# Interface swaps in a nanobody designed against a *Cnuibacter physcomitrellae* toxin

The target was a toxin from *Cnuibacter physcomitrellae*.

Target sequence: MGRTYWVQSAAKHGVAREDVMHVVDRPELVIRDFDPPRPPSTGRVDLYVGHTADGTLLEVLLDVDAVAERVTVFHAMPLRRSIAERAIRMARERQ

Starting nanobody, numbered sequentially along the chain: QVQLQESGGGLVQAGGSLRLSCAASRSIPISYTGNWYRQPPGMQRELVATIDFNDRTNYADSVKGRFTISRDRARNTVYLQMNSLKPEDTGVYYCNARLSLRGFELSVEYWGQGTQVTVSS

Predicted complex (target, then binder):
């Protein structure tokens, strides 16, 4: 991962940055192109799912700009059922 | 559709060693639970070793002390080091990657095609 940036929305649900980085470094599921790009960004929106060191399962959304070698965390919170279901469905479809 | 590729199998004399590799495609998370299974000739497939998303390991009693499972996250690869091999270790070895989202009853699972291990007397 090149440079990692953080926007204010990434902190909205009280998840510490070190917990987010633990998940990003040790993901259990990564869904690339999970959502369409978020204007004005043209970056790919990827979902990372994984446990923190203390065992909390998180969903993390990243804006990935491969040209700039930049990753921006804009969303992190405990994994929701709707996201879990969508992520597993997408993983199954991409087999 | 193959997302996992085993390698490293072959013919070896009893007492010898082999190292199996399971390379996962970049579409599979590097922190999945990795498993090695084996299927001896004419028998059911059995779990040999597990490495979970936190690198905690577990082994079948028949291989404890002889086999070691490990993970190289940079290469997205799980290994099985097999030492002190016995003829009863003969079989097709399969790698498996599993993600189970506890509390949601959701999972996804990937299987390799298998690699033959033959241990001769």
């Amino acid at each position: 991962m090149g440079r990692t940036y953080w926007v204010q929305s990434a902190a909205k649900h009280g998840v510490a940055r070190e917990d987010v980085m633990h998940v990003v470094d040790r993901p259990e599921l990564v869904i690339r192109d999970f959502d369409p790009p978020r204007p004005p960004s043209t970056g790919r929106v990827d979902l990372y799912v994984g446990h923190t060191a203390d065992g909390t399962l998180l969903e993390v959304l990243l804006d990935v700009d491969a040209v700039a070698e930049r990753v921006t965390v804009f969303h992190a919170m405990p994994l929701r059922r709707s996201i879990a279901e969508r992520a597993i469905r997408m993983a199954r479809e991409r087999q | 559709q193959v997302q996992l590729q085993e390698s490293g199998g072959g013919l070896v004399q009893a007492g010898g060693s082999l190292r199996l590799s399971c390379a996962a495609s970049r579409s599979i998370p590097i922190s999945y639970t990795g498993n090695w299974y084996r299927q001896p000739p004419g028998m059911q497939r059995e779990l040999v070793a597990t490495i979970d998303f936190n690198d905690r390991t577990n082994y079948a009693d028949s291989v404890k002390g002889r086999f070691t499972i490990s993970r190289d996250r940079a290469r997205n690869t799980v290994y099985l080091q097999m030492n002190s091999l016995k003829p009863e270790d003969t079989g097709v070895y399969y790698c498996n990657a599993r993600l189970s989202l506890r509390g949601f009853e959701l999972s996804v699972e990937y299987w390799g095609q298998g690699t033959q291990v033959t241990v001769s007397s």

All structures and effects on binding were computed, not measured, and reflect how a structure prediction model judged the interface.

## CDR3 and CDR1 along the target's helix and strands

The first mutant carried methionine in place of binder Arg26 in CDR1, with glutamine in place of Phe104 and serine in place of Val108 in CDR3. Binder Arg26 had sat near the like-charged target Arg32, and Val108 against target Arg92. Phe104 had nestled among target Leu79, Arg80, Arg81 and Ala84, its backbone hydrogen-bonded to Arg81. The mutant scored below the starting design, which remained the parent. It could not be placed reliably on the target; lost nonpolar contact may have outweighed any relief of charge repulsion.

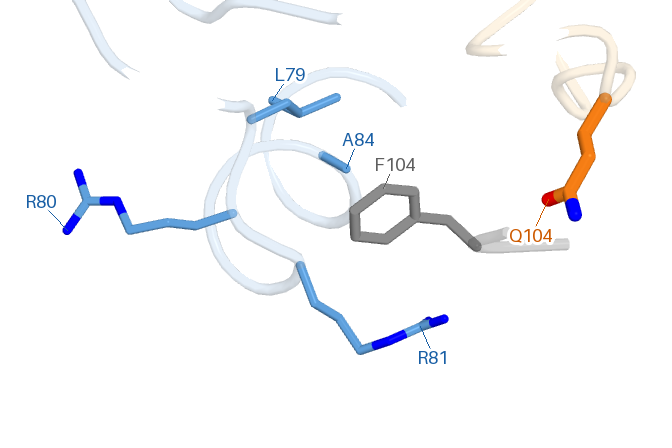
Glutamine in place of Phe104, overlaid on the parent's pose, with the old side chain gray, the new one orange and target Leu79, Arg80, Arg81 and Ala84 blue. Here and below, any dashes link polar atoms that lie close in one sampled model; the discussion ignores those that don't recur across predictions.

Glycine in place of Ser31 in CDR1 was combined with serine in place of Arg102 and leucine in place of Gly103 in CDR3. Ser31 had touched target Pro27 and Glu28 and hydrogen-bonded to the Pro27 backbone, Arg102 had no lasting partner, and Gly103 had grazed target Arg81. The set was predicted to be neutral and was not kept. Gly31 retained only faint contact, while Leu103 reached target Leu57, so a loss and a gain may have cancelled.

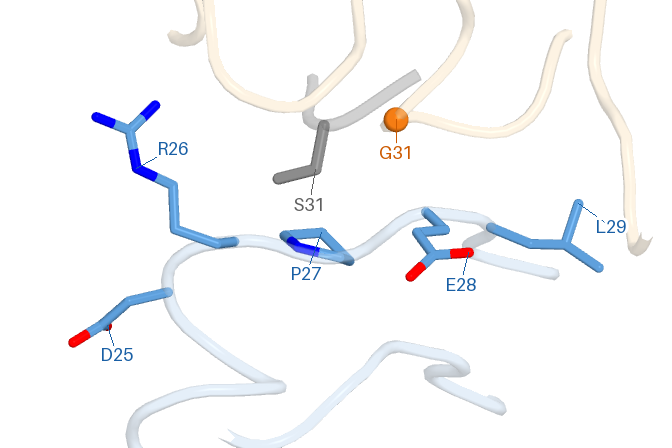
Glycine in place of Ser31, beside target Asp25 through Leu29.

Asparagine in place of Ser107 altered a CDR3 residue whose backbone had hydrogen-bonded to target Arg92. Predicted affinity decreased, and the binding geometry became uncertain. Although that bond did not use the serine side chain, a small residue may help the main chain lie where the bond can form.

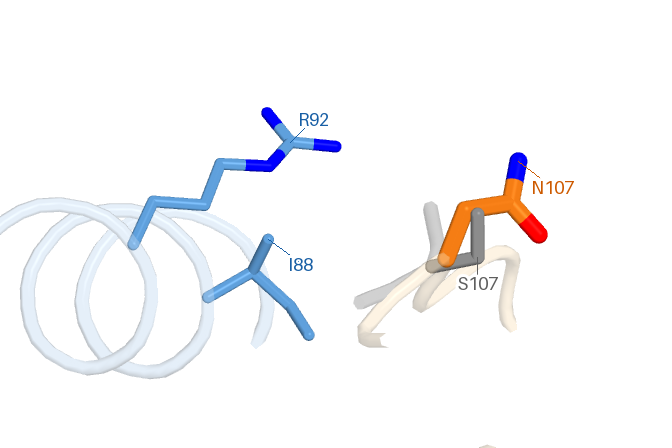
Asparagine in place of Ser107, overlaid on the parent's pose near target Ile88 and Arg92.

Leucine in place of Phe104 exchanged the ring lying against target Leu79, Arg80, Arg81 and Ala84 for a smaller, branched side chain. This swap was predicted to be deleterious, and no dependable complex emerged. Hydrophobicity alone seemed insufficient: a flat ring probably covers this patch, including the nonpolar stems of its arginines, more fully.

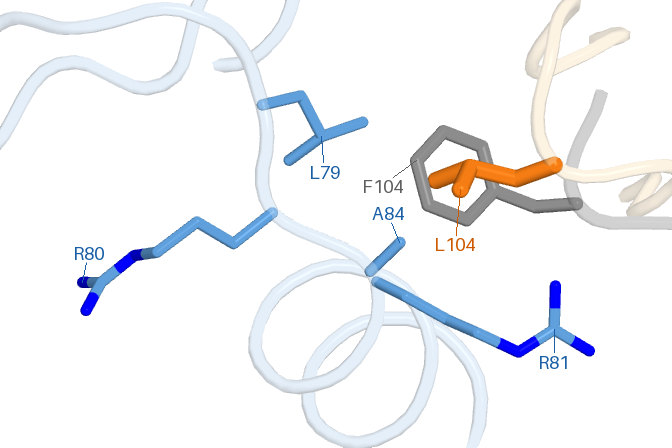
Leucine in place of Phe104, with target Leu79, Arg80, Arg81 and Ala84.

The next mutant had aspartate in place of Pro29 in CDR1 and threonine in place of both Leu106 and Val108 in CDR3. Pro29 had rested on target Leu29, Leu106 on target Ala84, Glu85 and Ile88, and Val108 on target Arg92. It scored below the parent and had no well-defined position. Each swap added polarity at a packing site, a plausible cost that could not be assigned to any one of them.

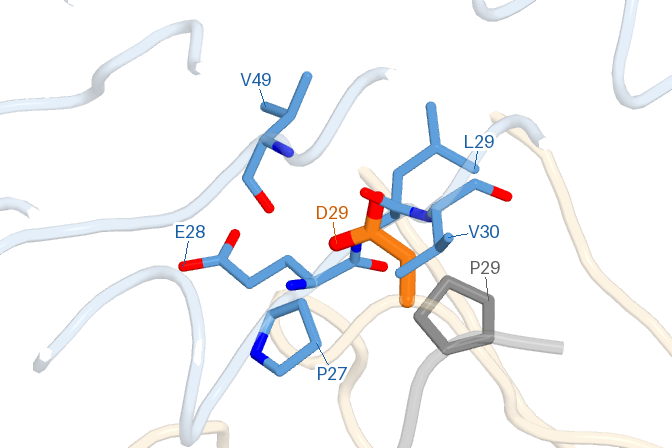
Aspartate in place of Pro29, overlaid on the parent's pose near target Pro27 through Val30 and Val49.

## The end of CDR3 and the helical face

Aspartate in place of Glu109 shortened an acidic CDR3 residue whose backbone had hydrogen-bonded to target Gln95. Predicted affinity increased, and this mutant became the parent. The bond persisted and binder Val108 gained contact with target Ala91, while Ser31 lost its packing against target Pro27 and Phe53 in CDR2 lost target Glu28. With the charge unchanged, the benefit may have come from CDR3 settling differently against the helix.

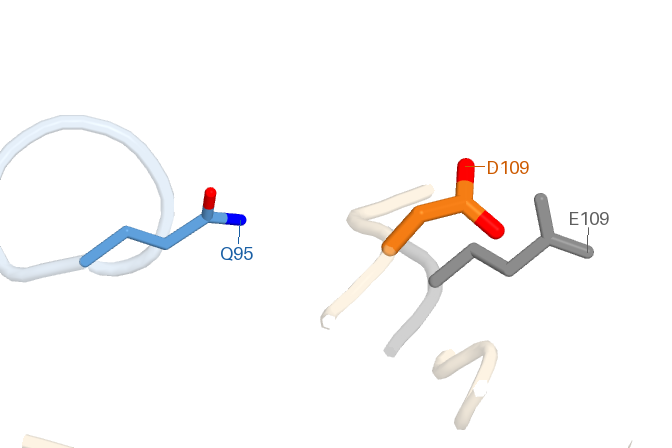
Aspartate in place of Glu109, next to target Gln95.

On this parent, glutamate in place of binder Arg26 accompanied tryptophan in place of both Ser107 and Val108. The arginine had been near target Arg32, Ser107 had made its backbone bond to target Arg92, and Val108 had touched target Ala91 and Arg92. The mutant scored far below the parent, with no trustworthy placement. Two adjacent indole rings may have crowded the helix, whatever the charge reversal offered.

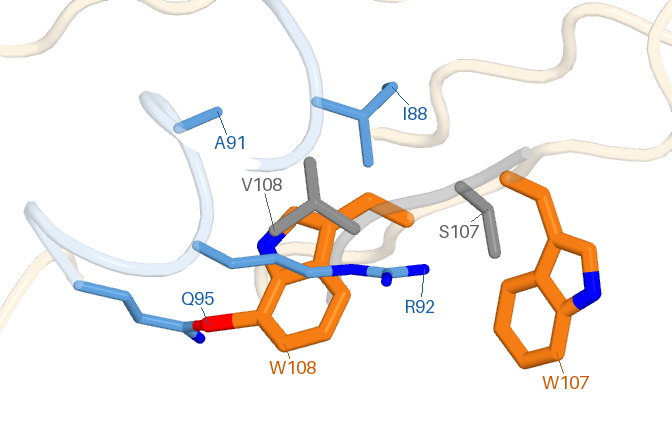
Tryptophan in place of Ser107 and Val108, with target Ile88, Ala91, Arg92 and Gln95.

Another mutant put serine in place of binder Arg26, threonine in place of Phe104, tyrosine in place of Asp109 and proline in place of Tyr110. The arginine had neighboured target Arg32, the Phe104 patch now included target Leu57, and Asp109 and Tyr110 had both engaged target Gln95. Predicted affinity decreased sharply, and the contacts could not be resolved. Removing two packed rings was a likely cause, and proline may also have distorted the adjoining backbone.

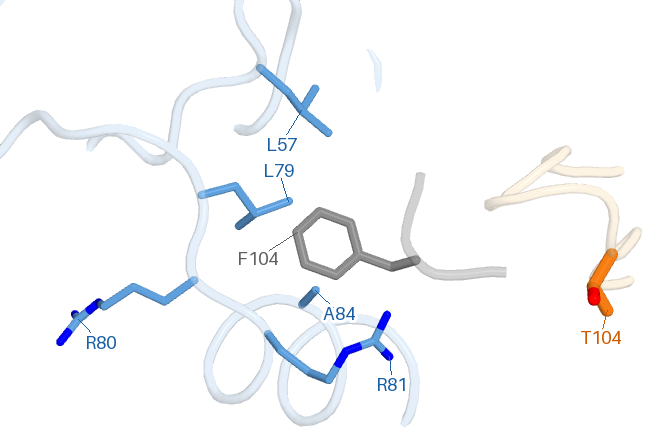
Threonine in place of Phe104, overlaid on the parent's pose among target Leu57, Leu79, Arg80, Arg81 and Ala84.

Arginine in place of Pro29 came with asparagine in place of Leu99, glutamate in place of Val108 and glutamine in place of Asp109. In this parent, Pro29 had lain against target Pro27 and Glu28, and Leu99 had brushed target Glu28 and Leu29. Val108 had met target Ala91 and Arg92, and Asp109 had bonded to target Gln95. The combination was predicted to be strongly deleterious. No settled geometry was found, perhaps because charged and polar groups are costly to bury where nonpolar ones had sat.

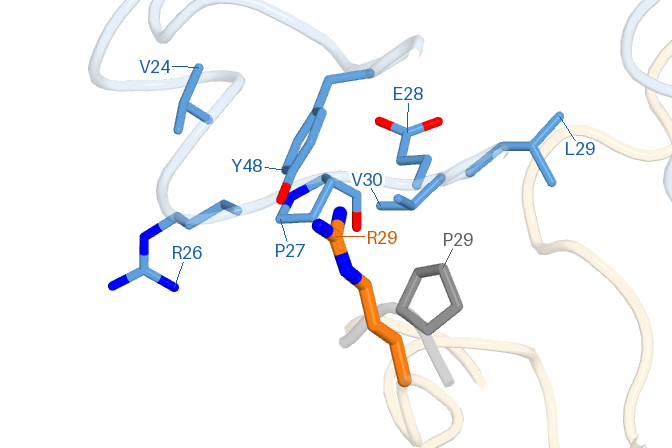
Arginine in place of Pro29, overlaid on the parent's pose near target Arg26 through Val30.

Tryptophan in place of Ile30, leucine in place of Phe104 and glycine in place of Asp109 were tested together. Ile30 in CDR1 had leaned on target Arg26, Phe104 had covered the patch around target Leu79, and Asp109 had bonded to target Gln95. This mutant scored far below the parent and was not positioned with confidence. Leu104 had already been unfavorable alone, and added bulk at 30 or flexibility at 109 may have contributed.

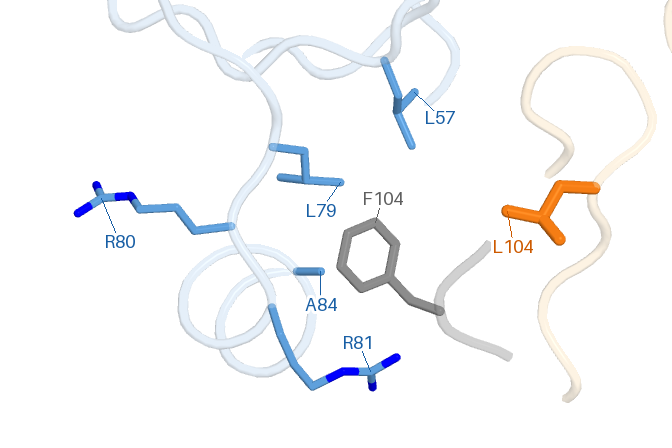
Leucine in place of Phe104, overlaid on the parent's pose among target Leu57, Leu79, Arg80, Arg81 and Ala84.

The following mutant had tryptophan in place of Ser31, tyrosine in place of Phe104 and leucine in place of Ser107. These residues had engaged target Glu28, the target Leu79 patch and target Arg92, respectively. A large decrease in predicted affinity followed, leaving the interface undefined. All three side chains grew, which suggested crowding, but the effect of the tyrosine hydroxyl was not isolated.

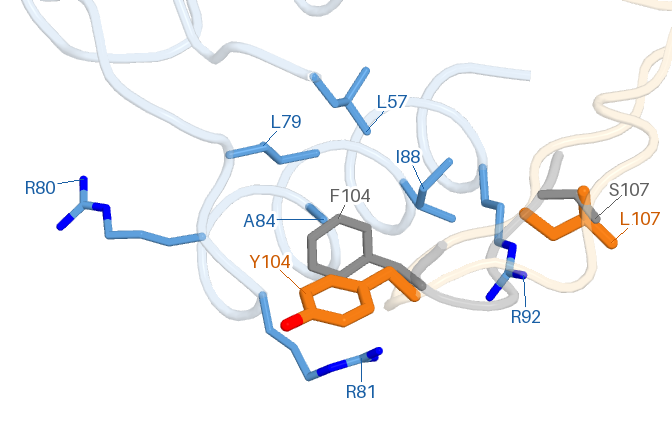
Tyrosine in place of Phe104 and leucine in place of Ser107, overlaid on the parent's pose near target Leu79, Arg81, Ala84, Ile88 and Arg92.

Aspartate in place of Tyr110 changed only the CDR3 residue that had rested against target Gln95. The swap was predicted to be highly deleterious, and the model gave no reliable arrangement. A short carboxylate probably could not replace the ring's broad surface, and it also put a second negative charge beside binder Asp109.

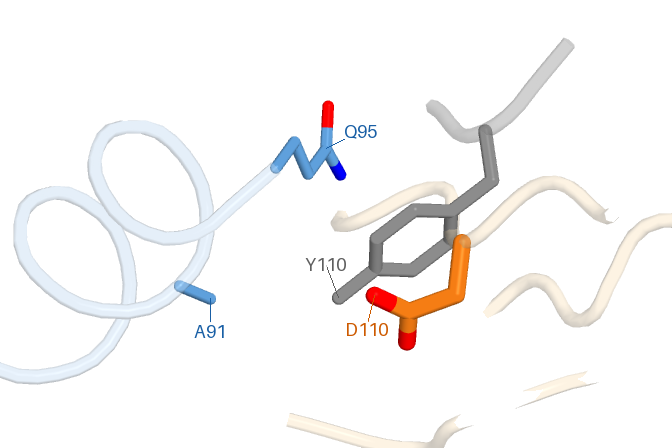
Aspartate in place of Tyr110, with target Ala91 and Gln95.

## Around the target strand at Glu28

Glutamate in place of Ser31 introduced an acid where serine had touched target Glu28. The mutant scored far below the parent. Its contacts were uncertain, but repulsion between the two carboxylates, or too little room for a longer side chain, could account for the result.

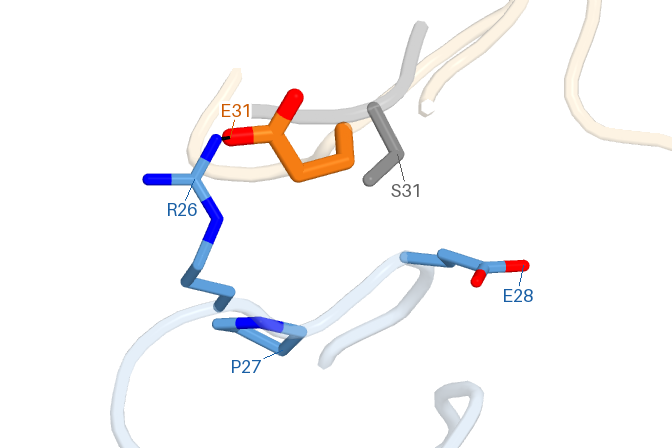
Glutamate in place of Ser31, facing target Arg26, Pro27 and Glu28.

Valine in place of Ile30 was joined by leucine in place of Ser100 and glutamine in place of Leu106. Ile30 had contacted target Arg26, Ser100 had skimmed target Glu28, and Leu106 had lain across target Ala84, Glu85 and Ile88. Predicted affinity decreased steeply, with no clear binding mode. As with the earlier threonine, a polar residue at 106 may have suited the helix poorly, although neither was tested alone.

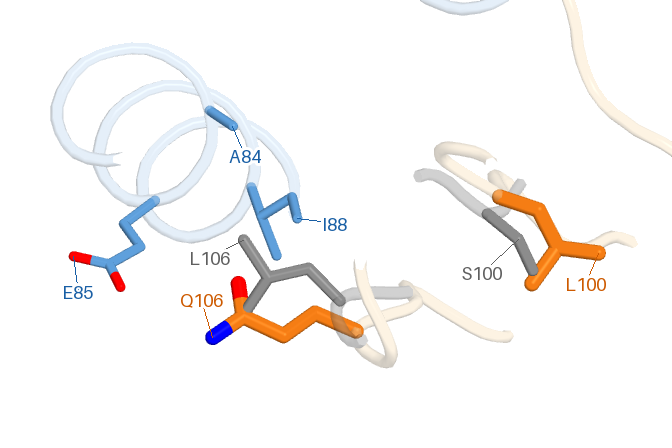
Glutamine in place of Leu106 and leucine in place of Ser100, with target Ala84, Glu85 and Ile88.

Glycine in place of Ser31 was combined with phenylalanine in place of Leu99 and glutamate in place of Gly103. Ser31 had touched target Glu28, whereas Leu99 had only brushed target Glu28 and Leu29, and Gly103 had grazed target Arg81. The mutant scored far above the parent and replaced it.

The nanobody shifted on the target. Phe99 packed against target Glu28, Leu29 and Ile88, bridging strand and helix, while Glu103 hydrogen-bonded to target His51 and lay against target Leu57. The backbones of binder Gly31 and Ile30 both bonded to that of target Glu28. The Phe53 backbone also bonded to target Arg26, and binder Gln3 reached target Gln95. Binder Pro29, Phe104 and Val108 lost contact with target Glu28, Leu57 and Ala91, respectively. The ring plausibly filled space that leucine had left open, and glycine may have allowed a closer approach. No single swap could be credited, however, and Gly31 had earlier been part of a neutral set.

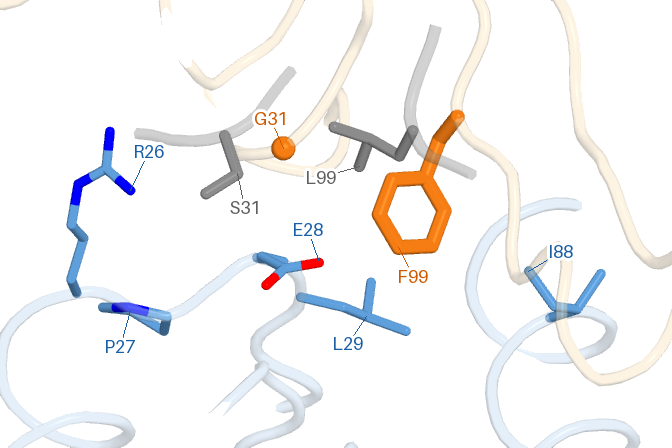
Phenylalanine in place of Leu99 and glycine in place of Ser31, with target Arg26 through Leu29 and Ile88.

This parent then received tryptophan in place of Phe99, arginine in place of Leu106 and proline in place of Tyr110. Phe99 had spanned target Glu28, Leu29 and Ile88, Leu106 had covered target Ala84, Glu85 and Ile88, and Tyr110 had met target Gln95. Together the swaps were predicted to be severely deleterious, and no credible placement remained. Excess bulk, a charge on a largely nonpolar surface and a lost ring were all possible causes.

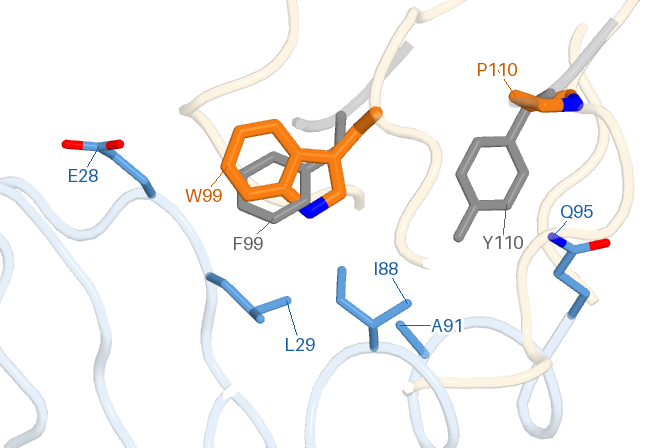
Tryptophan in place of Phe99 and proline in place of Tyr110, overlaid on the parent's pose near target Glu28, Leu29, Ile88, Ala91 and Gln95.

Leucine in place of Ile30 and alanine in place of Tyr32 in CDR1 came with serine in place of Asp52 in CDR2 and glycine in place of Glu105 in CDR3. Only Ile30 had made steady contact, touching target Pro27 and Glu28 and sharing a backbone bond with the latter. Predicted affinity increased, and all four swaps were kept.

Leu30, Ser52 and Gly105 had no persistent partner, but Ala32 packed against target Glu28. Binder Pro29 gained contact with target Pro27 and Glu28, and binder Ser27 with target Arg32. Gly31 lost its backbone bond, and Phe53 parted from target Arg26. The smaller residue at 32 may have let CDR1 reseat, though this trade of hydrogen bonds for packing did not clearly explain the gain.

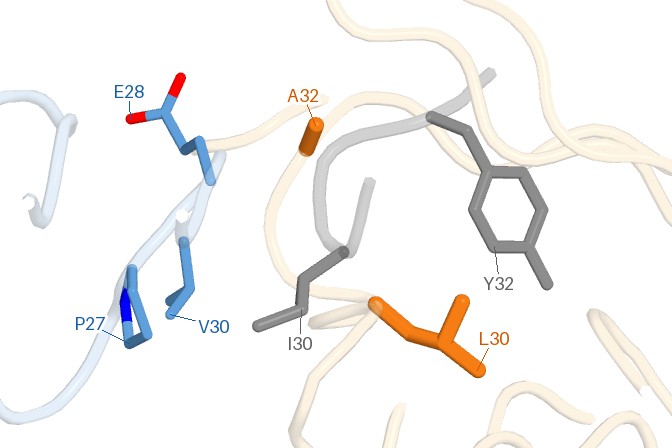
Leucine in place of Ile30 and alanine in place of Tyr32, with target Pro27, Glu28 and Val30.

## The whole interface

That last mutant was the best design overall and scored far above the starting nanobody. It carried Leu30, Gly31, Ala32, Ser52, Phe99, Glu103, Gly105 and Asp109.

Final sequence: QVQLQESGGGLVQAGGSLRLSCAASRSIPLGATGNWYRQPPGMQRELVATISFNDRTNYADSVKGRFTISRDRARNTVYLQMNSLKPEDTGVYYCNARFSLREFGLSVDYWGQGTQVTVSS

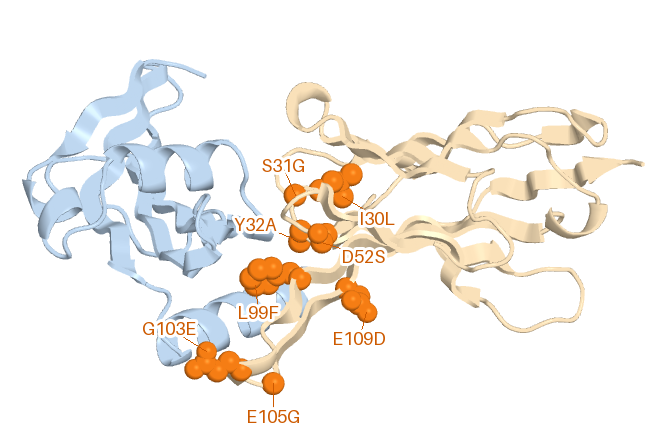
The final complex, with the target pale blue, the binder pale orange and side chains that differ from the start as orange spheres.

The predictions favored a hydrophobic CDR3 face laid along the target's helix. In the confidently modelled final interface, Phe99 linked target Ile88 to the strand residues Glu28, Leu29 and Val49. Leu101 and Phe104 covered the patch around target Leu79 and Ala84, while Leu106 and Val108 followed the helix to target Ala91. Single swaps supported phenylalanine over leucine at binder position 104 and tyrosine over aspartate at 110. They also favored the shorter Ser107 and Asp109, whose backbones bonded to target Arg92 and Gln95.

Against the target strand, the favored design had a compact CDR1, with Pro29 for packing and small residues at 31 and 32. From CDR2, Phe53 met target Glu28 and His51, and Asp55 formed a salt bridge with target Arg26, although neither was varied. The predictions argued against an acid at binder position 31 or 110. Less directly, through combined swaps, they disfavored polar or charged residues at 29, 99, 104, 106 and 108, bulky ones at 31, 107 and 108, and proline at 110.